Designing an antibody Fv against a Roseobacteraceae DUF4156 protein

The target is a DUF4156 domain-containing protein from Roseobacteraceae, and the sequence used here may be just one domain of it.

Target: MKLAVAGVVALGVLAGCTDSQNRIAFDGQYFRTKVSKVDKQRHVFTVRIRDVARSLDGAREAGRHAGVSYCVENYGSSKITWAVGPDTPPEELQIVDNTLVFQGVCPQL

Starting Fv: VH: QVQLVQSGAEVKKPGASVKVSCKASGYTFTSYTIQWVRQAPGQGLEWMGEIDPEDGETEYTENFKDRVTMTRDTSTSTVYMELSSLRSEDTAVYYCARWQLSKYGSNILDVWGQGTLVTVSS VL: DIQMTQSPSSLSASVGDRVTITCGASENIRNYLNWYQQKPGKAPKLLIYGADNLADGVPSRFSGSGSGTDFTLTISSLQPEDFATYYCQNGRKPPVTFGQGTKVEIK

Computed backbone of the complex, before any changes:
């Protein structure tokens, strides 16, 4: 993907630099994120965001960034369909043991 | 059933150190940070800092960073707050409290220890 | 850091009075504002969270309102057991910050 070459490289570098020295701040806080595919459906994914109590606003944006990075790297597109995502109202979010979980679908063509 | 139990009252002389313990039970100890808050007689609540029991990371206020050390022991589900170079103005009740994200997105101190009175007198 | 400012610092009122306490935040904290009640010799107890949600076991005469930077705690009909100091607390993010407290005394 021509657009994805630039986007994938930039997002891939940022995603690969999520250790404590090169982390991206969201709402002035740092979050650890993990993106996992659902079963063998690589376009369906979850994002786990730890330490949500540092800032819910920050955690939402960290999760958005992680999902976008995943879909750009694997599918060349940032257009995600979220089942539970960064714009889900707080009372509808899935939070257990200070961990926020998003679920989304990368675009398929 | 979630509970924070603190060590008993202490009397110290100026220049000494005090170490207050806070034992957690009834929840996953490593999933939530513990905040330390003190209250001098007749005064308001003063946040001192926090510790993340998972990795031992701490954050202290400017007022205490040179004199406070917070540690944890995951095998006993206990956090400790040590305050050194005590002064008479350090006389206060010291509380530990659990930092929790509420259902509606606000972060609360949902469980408090009973408090530990530390008296610093000549 | 988000600074929290309470008003008044103290008040006296009669049983049955309506009491109002205000809390201002130095920046927008959405509705992430909590209120605590503290009685002498006791740890603070969560009263209201997320600006307007009563904690379990809190009587309905307590209510909260506000968003952004301006928040209010109201006791609709003051009871003798409501003698306490009330604190607001920034619930948006660390560092944890409290208002200076409001002492409510019953006449």
């Amino acid at each position: 993907m021509k657009l994805a070459v630039a986007g994938v490289v930039a997002l891939g570098v940022l995603a690969g630099c999520t250790d404590s020295q090169n982390r991206i701040a969201f709402d002035g806080q740092y979050f650890r994120t993990k993106v996992s595919k659902v079963d063998k459906q690589r376009h369906v994914f979850t994002v786990r965001i730890r330490d949500v109590a540092r800032s819910l606003d920050g955690a939402r944006e960290a999760g958005r960034h992680a999902g976008v990075s995943y879909c750009v790297e694997n599918y060349g597109s940032s257009k995600i369909t979220w089942a539970v995502g960064p714009d889900t109202p707080p009372e509808e979010l899935q939070i257990v043991d200070n961990t926020l979980v998003f679920q989304g679908v990368c675009p398929q063509l | 059933q979630v509970q924070l139990v603190q060590s008993g009252a202490e009397v110290k002389k100026p220049g000494a150190s005090v170490k207050v313990s806070c034992k957690a039970s009834g929840y996953t100890f490593t999933s939530y940070t513990i905040q330390w808050v003190r209250q001098a007689p007749g005064q308001g609540l003063e946040w001192m800092g926090e510790i993340d029991p998972e990795d031992g990371e701490t954050e202290y206020t400017e007022n205490f960073k040179d004199r406070v050390t917070m540690t944890r022991d995951t095998s006993t589900s206990t956090v400790y707050m040590e305050l050194s170079s005590l002064r008479s103005e350090d006389t206060a009740v010291y509380y530990c409290a659990r930092w929790q994200l509420s259902k509606y997105g606000s972060n609360i101190l949902d469980v408090w220890g009973q408090g530990t009175l530390v008296t610093v007198s000549s | 850091d988000i600074q929290m400012t309470q008003s008044p610092s103290s008040l006296s009122a009669s049983v049955g009075d309506r009491v109002t306490i205000t809390c201002g935040a130095s920046e927008n904290i959405r509705n992430y504002l909590n209120w605590y009640q503290q009685k002498p010799g006791k740890a603070p107890k969560l009263l209201i969270y997320g600006a307007d949600n009563l904690a379990d076991g809190v009587p309905s005469r307590f209510s909260g309102s506000g968003s952004g930077t301006d928040f209010t705690l109201t006791i609709s009909s003051l009871q003798p057991e409501d003698f306490a100091t009330y604190y607001c607390q920034n619930g948006r993010k660390p560092p944890v910050t409290f208002g200076q407290g409001t002492k409510v005394e019953i006449k």

The site spans helical residues (V52, A53, R54, L56, D57, P90, E91), strand residues (R32, R50, I95) and loops (D27, Q29, D51, S55, D97, N98). Binder residues carry a VH or VL prefix, and all others are the target's. Numbering is sequential along each chain. All structures and binding outcomes here are computed, not measured. Each round modifies the best design so far, called the reference, and is compared with it.

What happens with VH L101→P in CDR-H3 and VL R30→L in CDR-L1? Predicted binding is reduced, and the variant cannot be placed on the target with confidence. In the reference, VH L101 rests against V52, A53 and I95, and VL R30 forms a salt bridge with D57. Proline restricts the backbone and leucine has no charge, so either could be responsible.

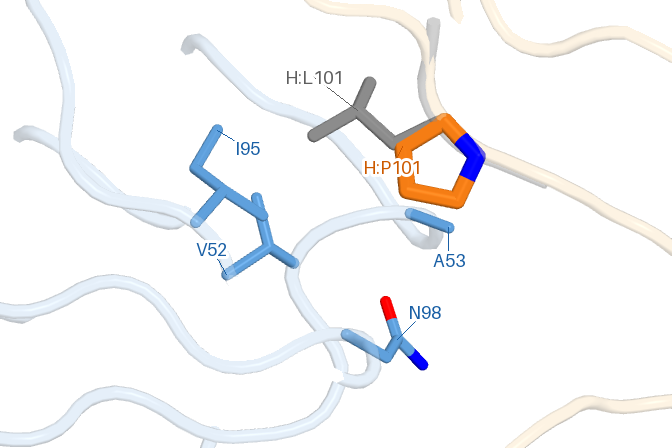
VH L101→P, laid onto the earlier pose near V52, A53 and I95, with the old side chain gray, the new one orange and target residues blue. Each close-up shows one of several predicted models, with close polar atoms joined by dashes; the text follows the consensus of the predictions, so the two can differ.

How does VH N107→S, in CDR-H3, fare alone? Computed binding goes up sharply, and this becomes the reference. Serine keeps the hydrogen bond to the A53 backbone without pressing against that residue as asparagine did. VH T28 gains a hydrogen bond to D97 and VH K103 meets E91, while VH L101 leaves I95. The smaller side chain probably lets the loop settle better.

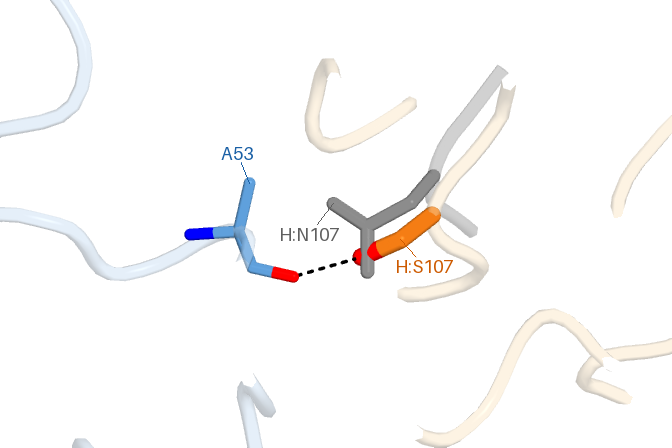
VH N107→S beside A53.

What about VH S31→A in CDR-H1 with VL R92→K in CDR-L3? Predicted binding is improved, and both are carried forward. Alanine preserves the contact with D97 and the backbone hydrogen bond to N98, while lysine preserves the salt bridges to D27 and D57. VL Y32 now also leans on D57, but these largely unchanged contacts cannot say which substitution helps.

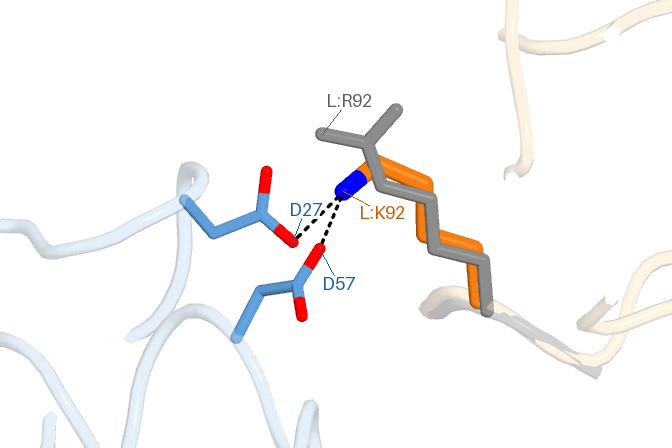
VL R92→K with D27 and D57.

Can other aromatic rings serve, as in VH W99→Y in CDR-H3 and VL Y32→H in CDR-L1? This variant is expected to be a weaker binder. VH Y99 still lies against A53 but lacks tryptophan's hydrogen bond to its backbone. VL H32 loses tyrosine's hydrogen bond to D57 and only grazes it, and VL R30 stops packing there. The smaller rings may not reach their partners.

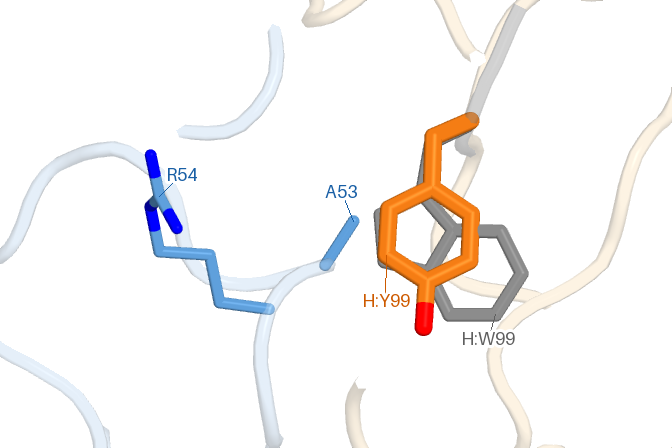
VH W99→Y near A53 and R54, with the old binder laid onto the new pose.

What follows from VH L101→V and VH G105→Q, both in CDR-H3? Computed binding falls steeply. Leucine covers V52, A53 and L56, whereas the shorter valine meets A53 and I95. Glutamine presses on L56 and P90, which glycine only brushes, and VH K103 loses E91. Together they may unseat the loop from this nonpolar patch.

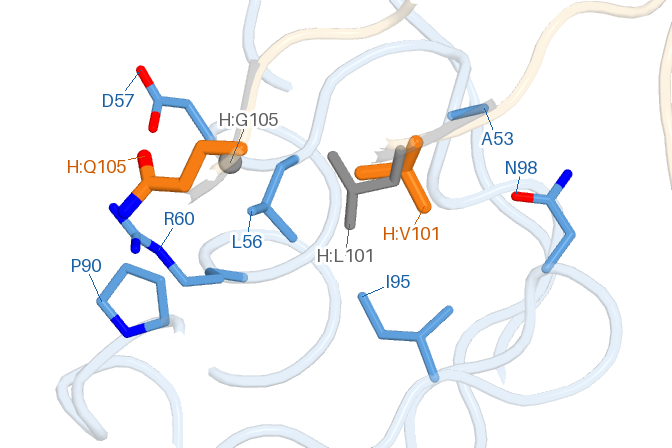
VH L101→V and VH G105→Q near A53, L56, P90 and I95.

And if side chains grow, with VH D55→E in CDR-H2 and VH L101→Y? The design is predicted to bind more weakly. Glutamate turns a glancing contact with R32 into a salt bridge, and tyrosine adds I95 to leucine's partners. However, VH K103 and VH Y104 both leave E91. New contacts need not mean a better fit, and the bulky ring may displace the loop.

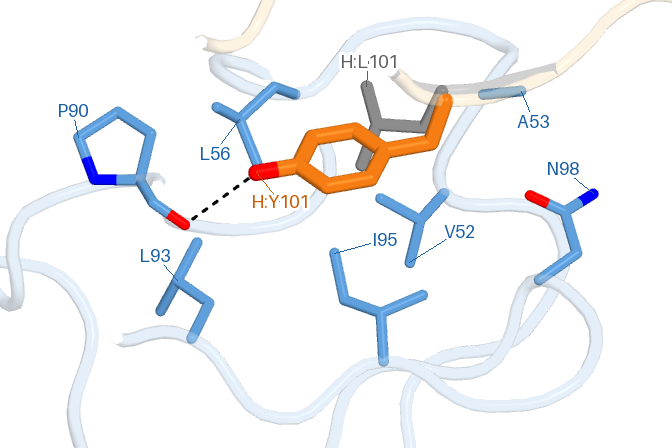
VH L101→Y near V52, A53, L56 and I95, with the old binder laid onto the new pose.

What do VH D52→E in CDR-H2 and VL K93→S in CDR-L3 do? Predicted binding is reduced. Glutamate, like aspartate, pairs with R54 while sitting near the similarly charged D51. Serine touches Q29 but gives up lysine's salt bridge to D27, and VL K92 loses its bridge to D57. The lost charge pairing is a plausible cause, though it is not isolated.

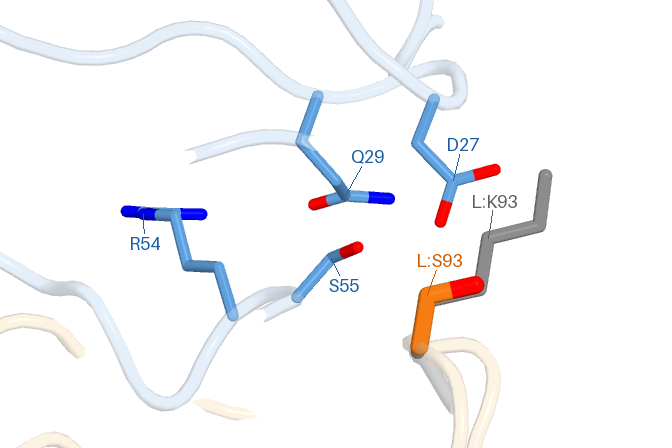
VL K93→S near D27 and Q29, with the old binder laid onto the new pose.

How about VH D55→L with VH Y104→A in CDR-H3? The pair is expected to give a stronger binder, and it becomes the reference. Leucine, like aspartate, hardly reaches R32, but nearby VH E54 gains a salt bridge to it. Alanine gives up tyrosine's contact with E91 and just brushes P90, and VH K103 also leaves E91. That contact thus appears dispensable, although neither substitution can be credited alone.

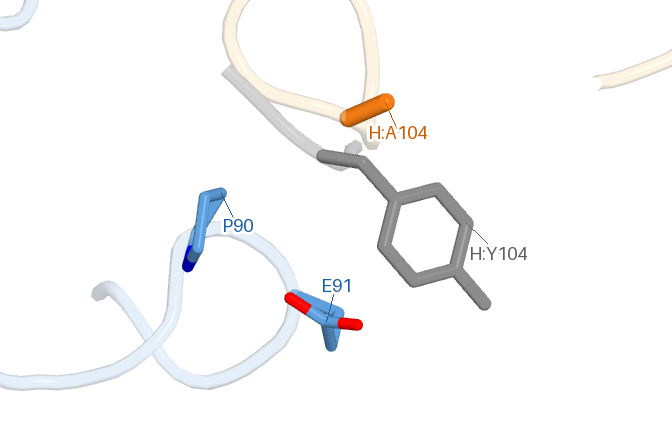
VH Y104→A near P90 and E91.

Does a positive charge from VH Q100→K, in CDR-H3, matter? Predicted binding is essentially unchanged, so the reference stays. Both side chains only skim A53, and lysine finds no acidic partner. VL P94 picks up a contact with R54, without evident benefit.

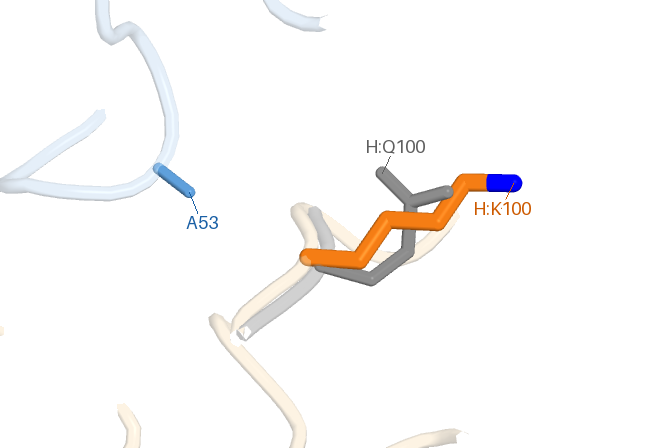
VH Q100→K near A53, with the old binder laid onto the new pose.

What comes of VH E57→Y in CDR-H2 and VH G105→W? Computed binding goes down a long way. Glutamate has no stable partner, and tyrosine only grazes S20 and R23. Unlike glycine, tryptophan spreads across L56, P90, E91 and I95. VL P94 meets R54, but VH L101 loses V52 and VL Y32 stops packing on D57. As with glutamine, bulk at VH 105 may push neighbours out of place.

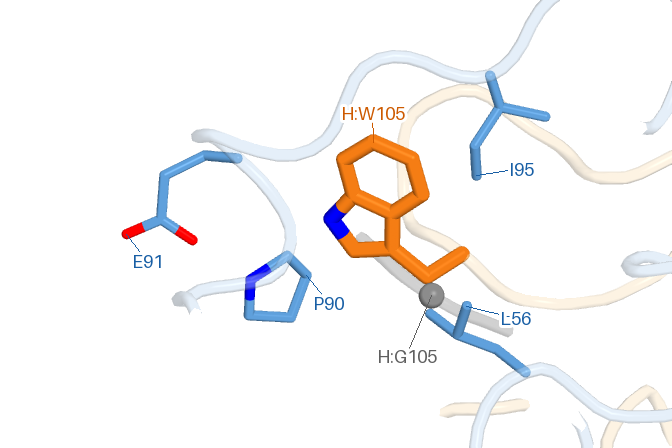
VH G105→W with L56, P90, E91 and I95.

Where do VH L101→G and VL K93→R lead? The variant is predicted to bind far more weakly. Arginine keeps lysine's contact and salt bridge with D27, but glycine abandons V52 and L56 and scarcely meets A53. Losing leucine's nonpolar cover is the likelier explanation, though arginine may contribute.

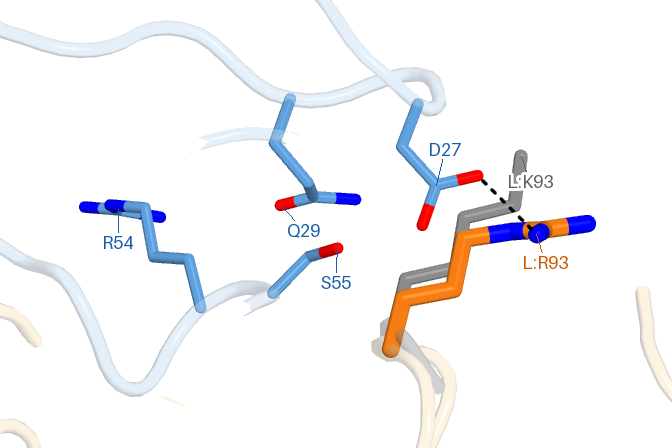
VL K93→R near D27, Q29 and R54.

Is the nonpolar VH Q100→M any different from glutamine? Computed binding stays about level, and the reference is retained. Methionine also just skims A53, suggesting that this side chain contributes little to the interface.

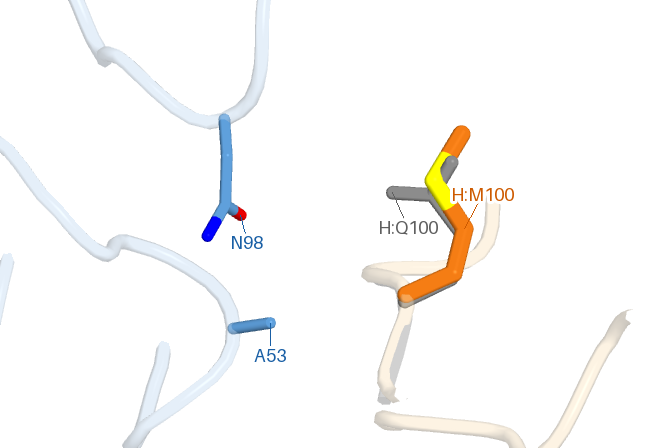
VH Q100→M near A53 and N98.

What if VH T33→P in CDR-H1 accompanies a return to arginine, VL K92→R? A weaker binder is expected. Proline trades threonine's faint contact with R54 for one with N98, and VL P94 meets R54. Arginine holds D27 but misses D57. Since it reached both in the starting design, the loss may reflect its altered surroundings.

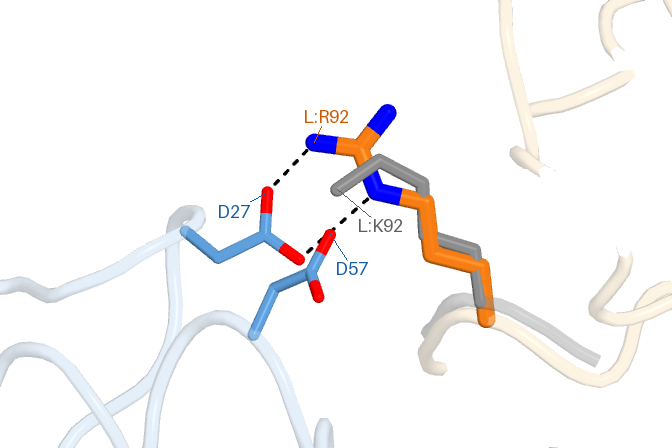
VL K92→R with D27 and D57.

How does CDR-L3 respond to VL K92→N with VL K93→R? Predicted binding is reduced. Arginine again maintains the D27 salt bridge, but neutral asparagine loses lysine's bridges to D27 and D57, merely brushing them along with R54 and S55. This acidic pair probably favors a long, positive side chain.

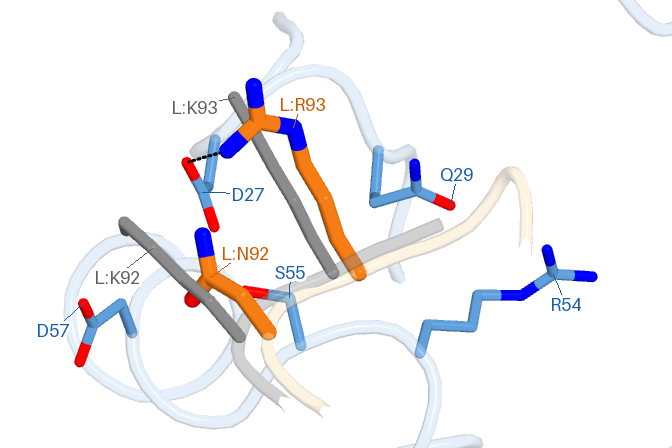
VL K92→N and VL K93→R near D27, R54, S55 and D57.

What results from VH W99→L and VH S107→Y? Computed binding drops greatly, and no reliable pose emerges. In the reference, both residues hydrogen-bond to the A53 backbone. Leucine's side chain cannot do so and tyrosine may be too large, but without a pose these remain inferences.

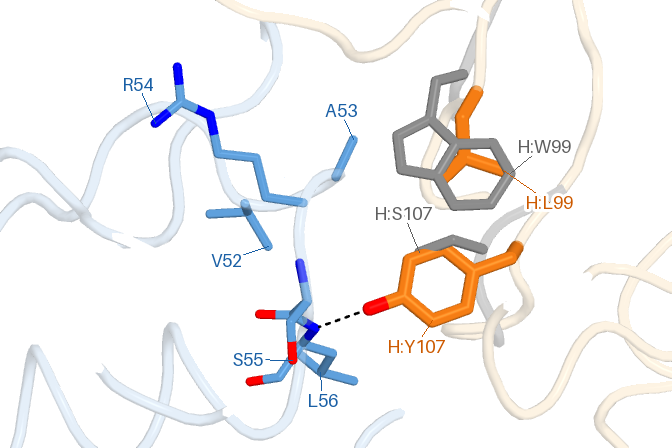
VH W99→L and VH S107→Y near V52, A53 and R54.

The best design overall carries VH S31→A, VH D55→L, VH Y104→A, VH N107→S and VL R92→K. It has a confidently modelled interface and is predicted to bind much more tightly than the starting Fv.

Final Fv: VH: QVQLVQSGAEVKKPGASVKVSCKASGYTFTAYTIQWVRQAPGQGLEWMGEIDPELGETEYTENFKDRVTMTRDTSTSTVYMELSSLRSEDTAVYYCARWQLSKAGSSILDVWGQGTLVTVSS VL: DIQMTQSPSSLSASVGDRVTITCGASENIRNYLNWYQQKPGKAPKLLIYGADNLADGVPSRFSGSGSGTDFTLTISSLQPEDFATYYCQNGKKPPVTFGQGTKVEIK

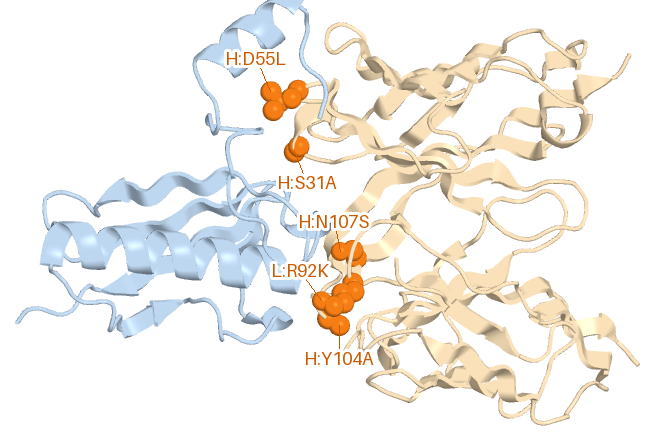
The final complex, with the target pale blue, the binder pale orange and side chains that differ from the start as orange spheres.

The predictions favor a snug CDR-H3 around A53: tryptophan at VH 99 and a small serine at VH 107 to hydrogen-bond with its backbone, leucine at VH 101 to cover V52, A53 and L56, and glycine at VH 105. VH 100 tolerates varied side chains, and VH 104 can be small.

Around this core, they favor complementary charges. VL K92 and VL K93 meet D27, while VL R30, VL K92 and the hydrogen-bonding VL Y32 meet D57. The acidic VH E50, VH D52 and VH E54 engage the arginine cluster of R32, R50 and R54, and VH T28, VH A31 and VH Y32 hold the D97–N98 loop.

Avoid bulk at VH 105 and VH 107, replacing VH W99 or VH L101, and removing positive charge opposite D27 and D57. These cautions come mostly from paired substitutions, so they are less certain than the predicted benefit of serine at VH 107.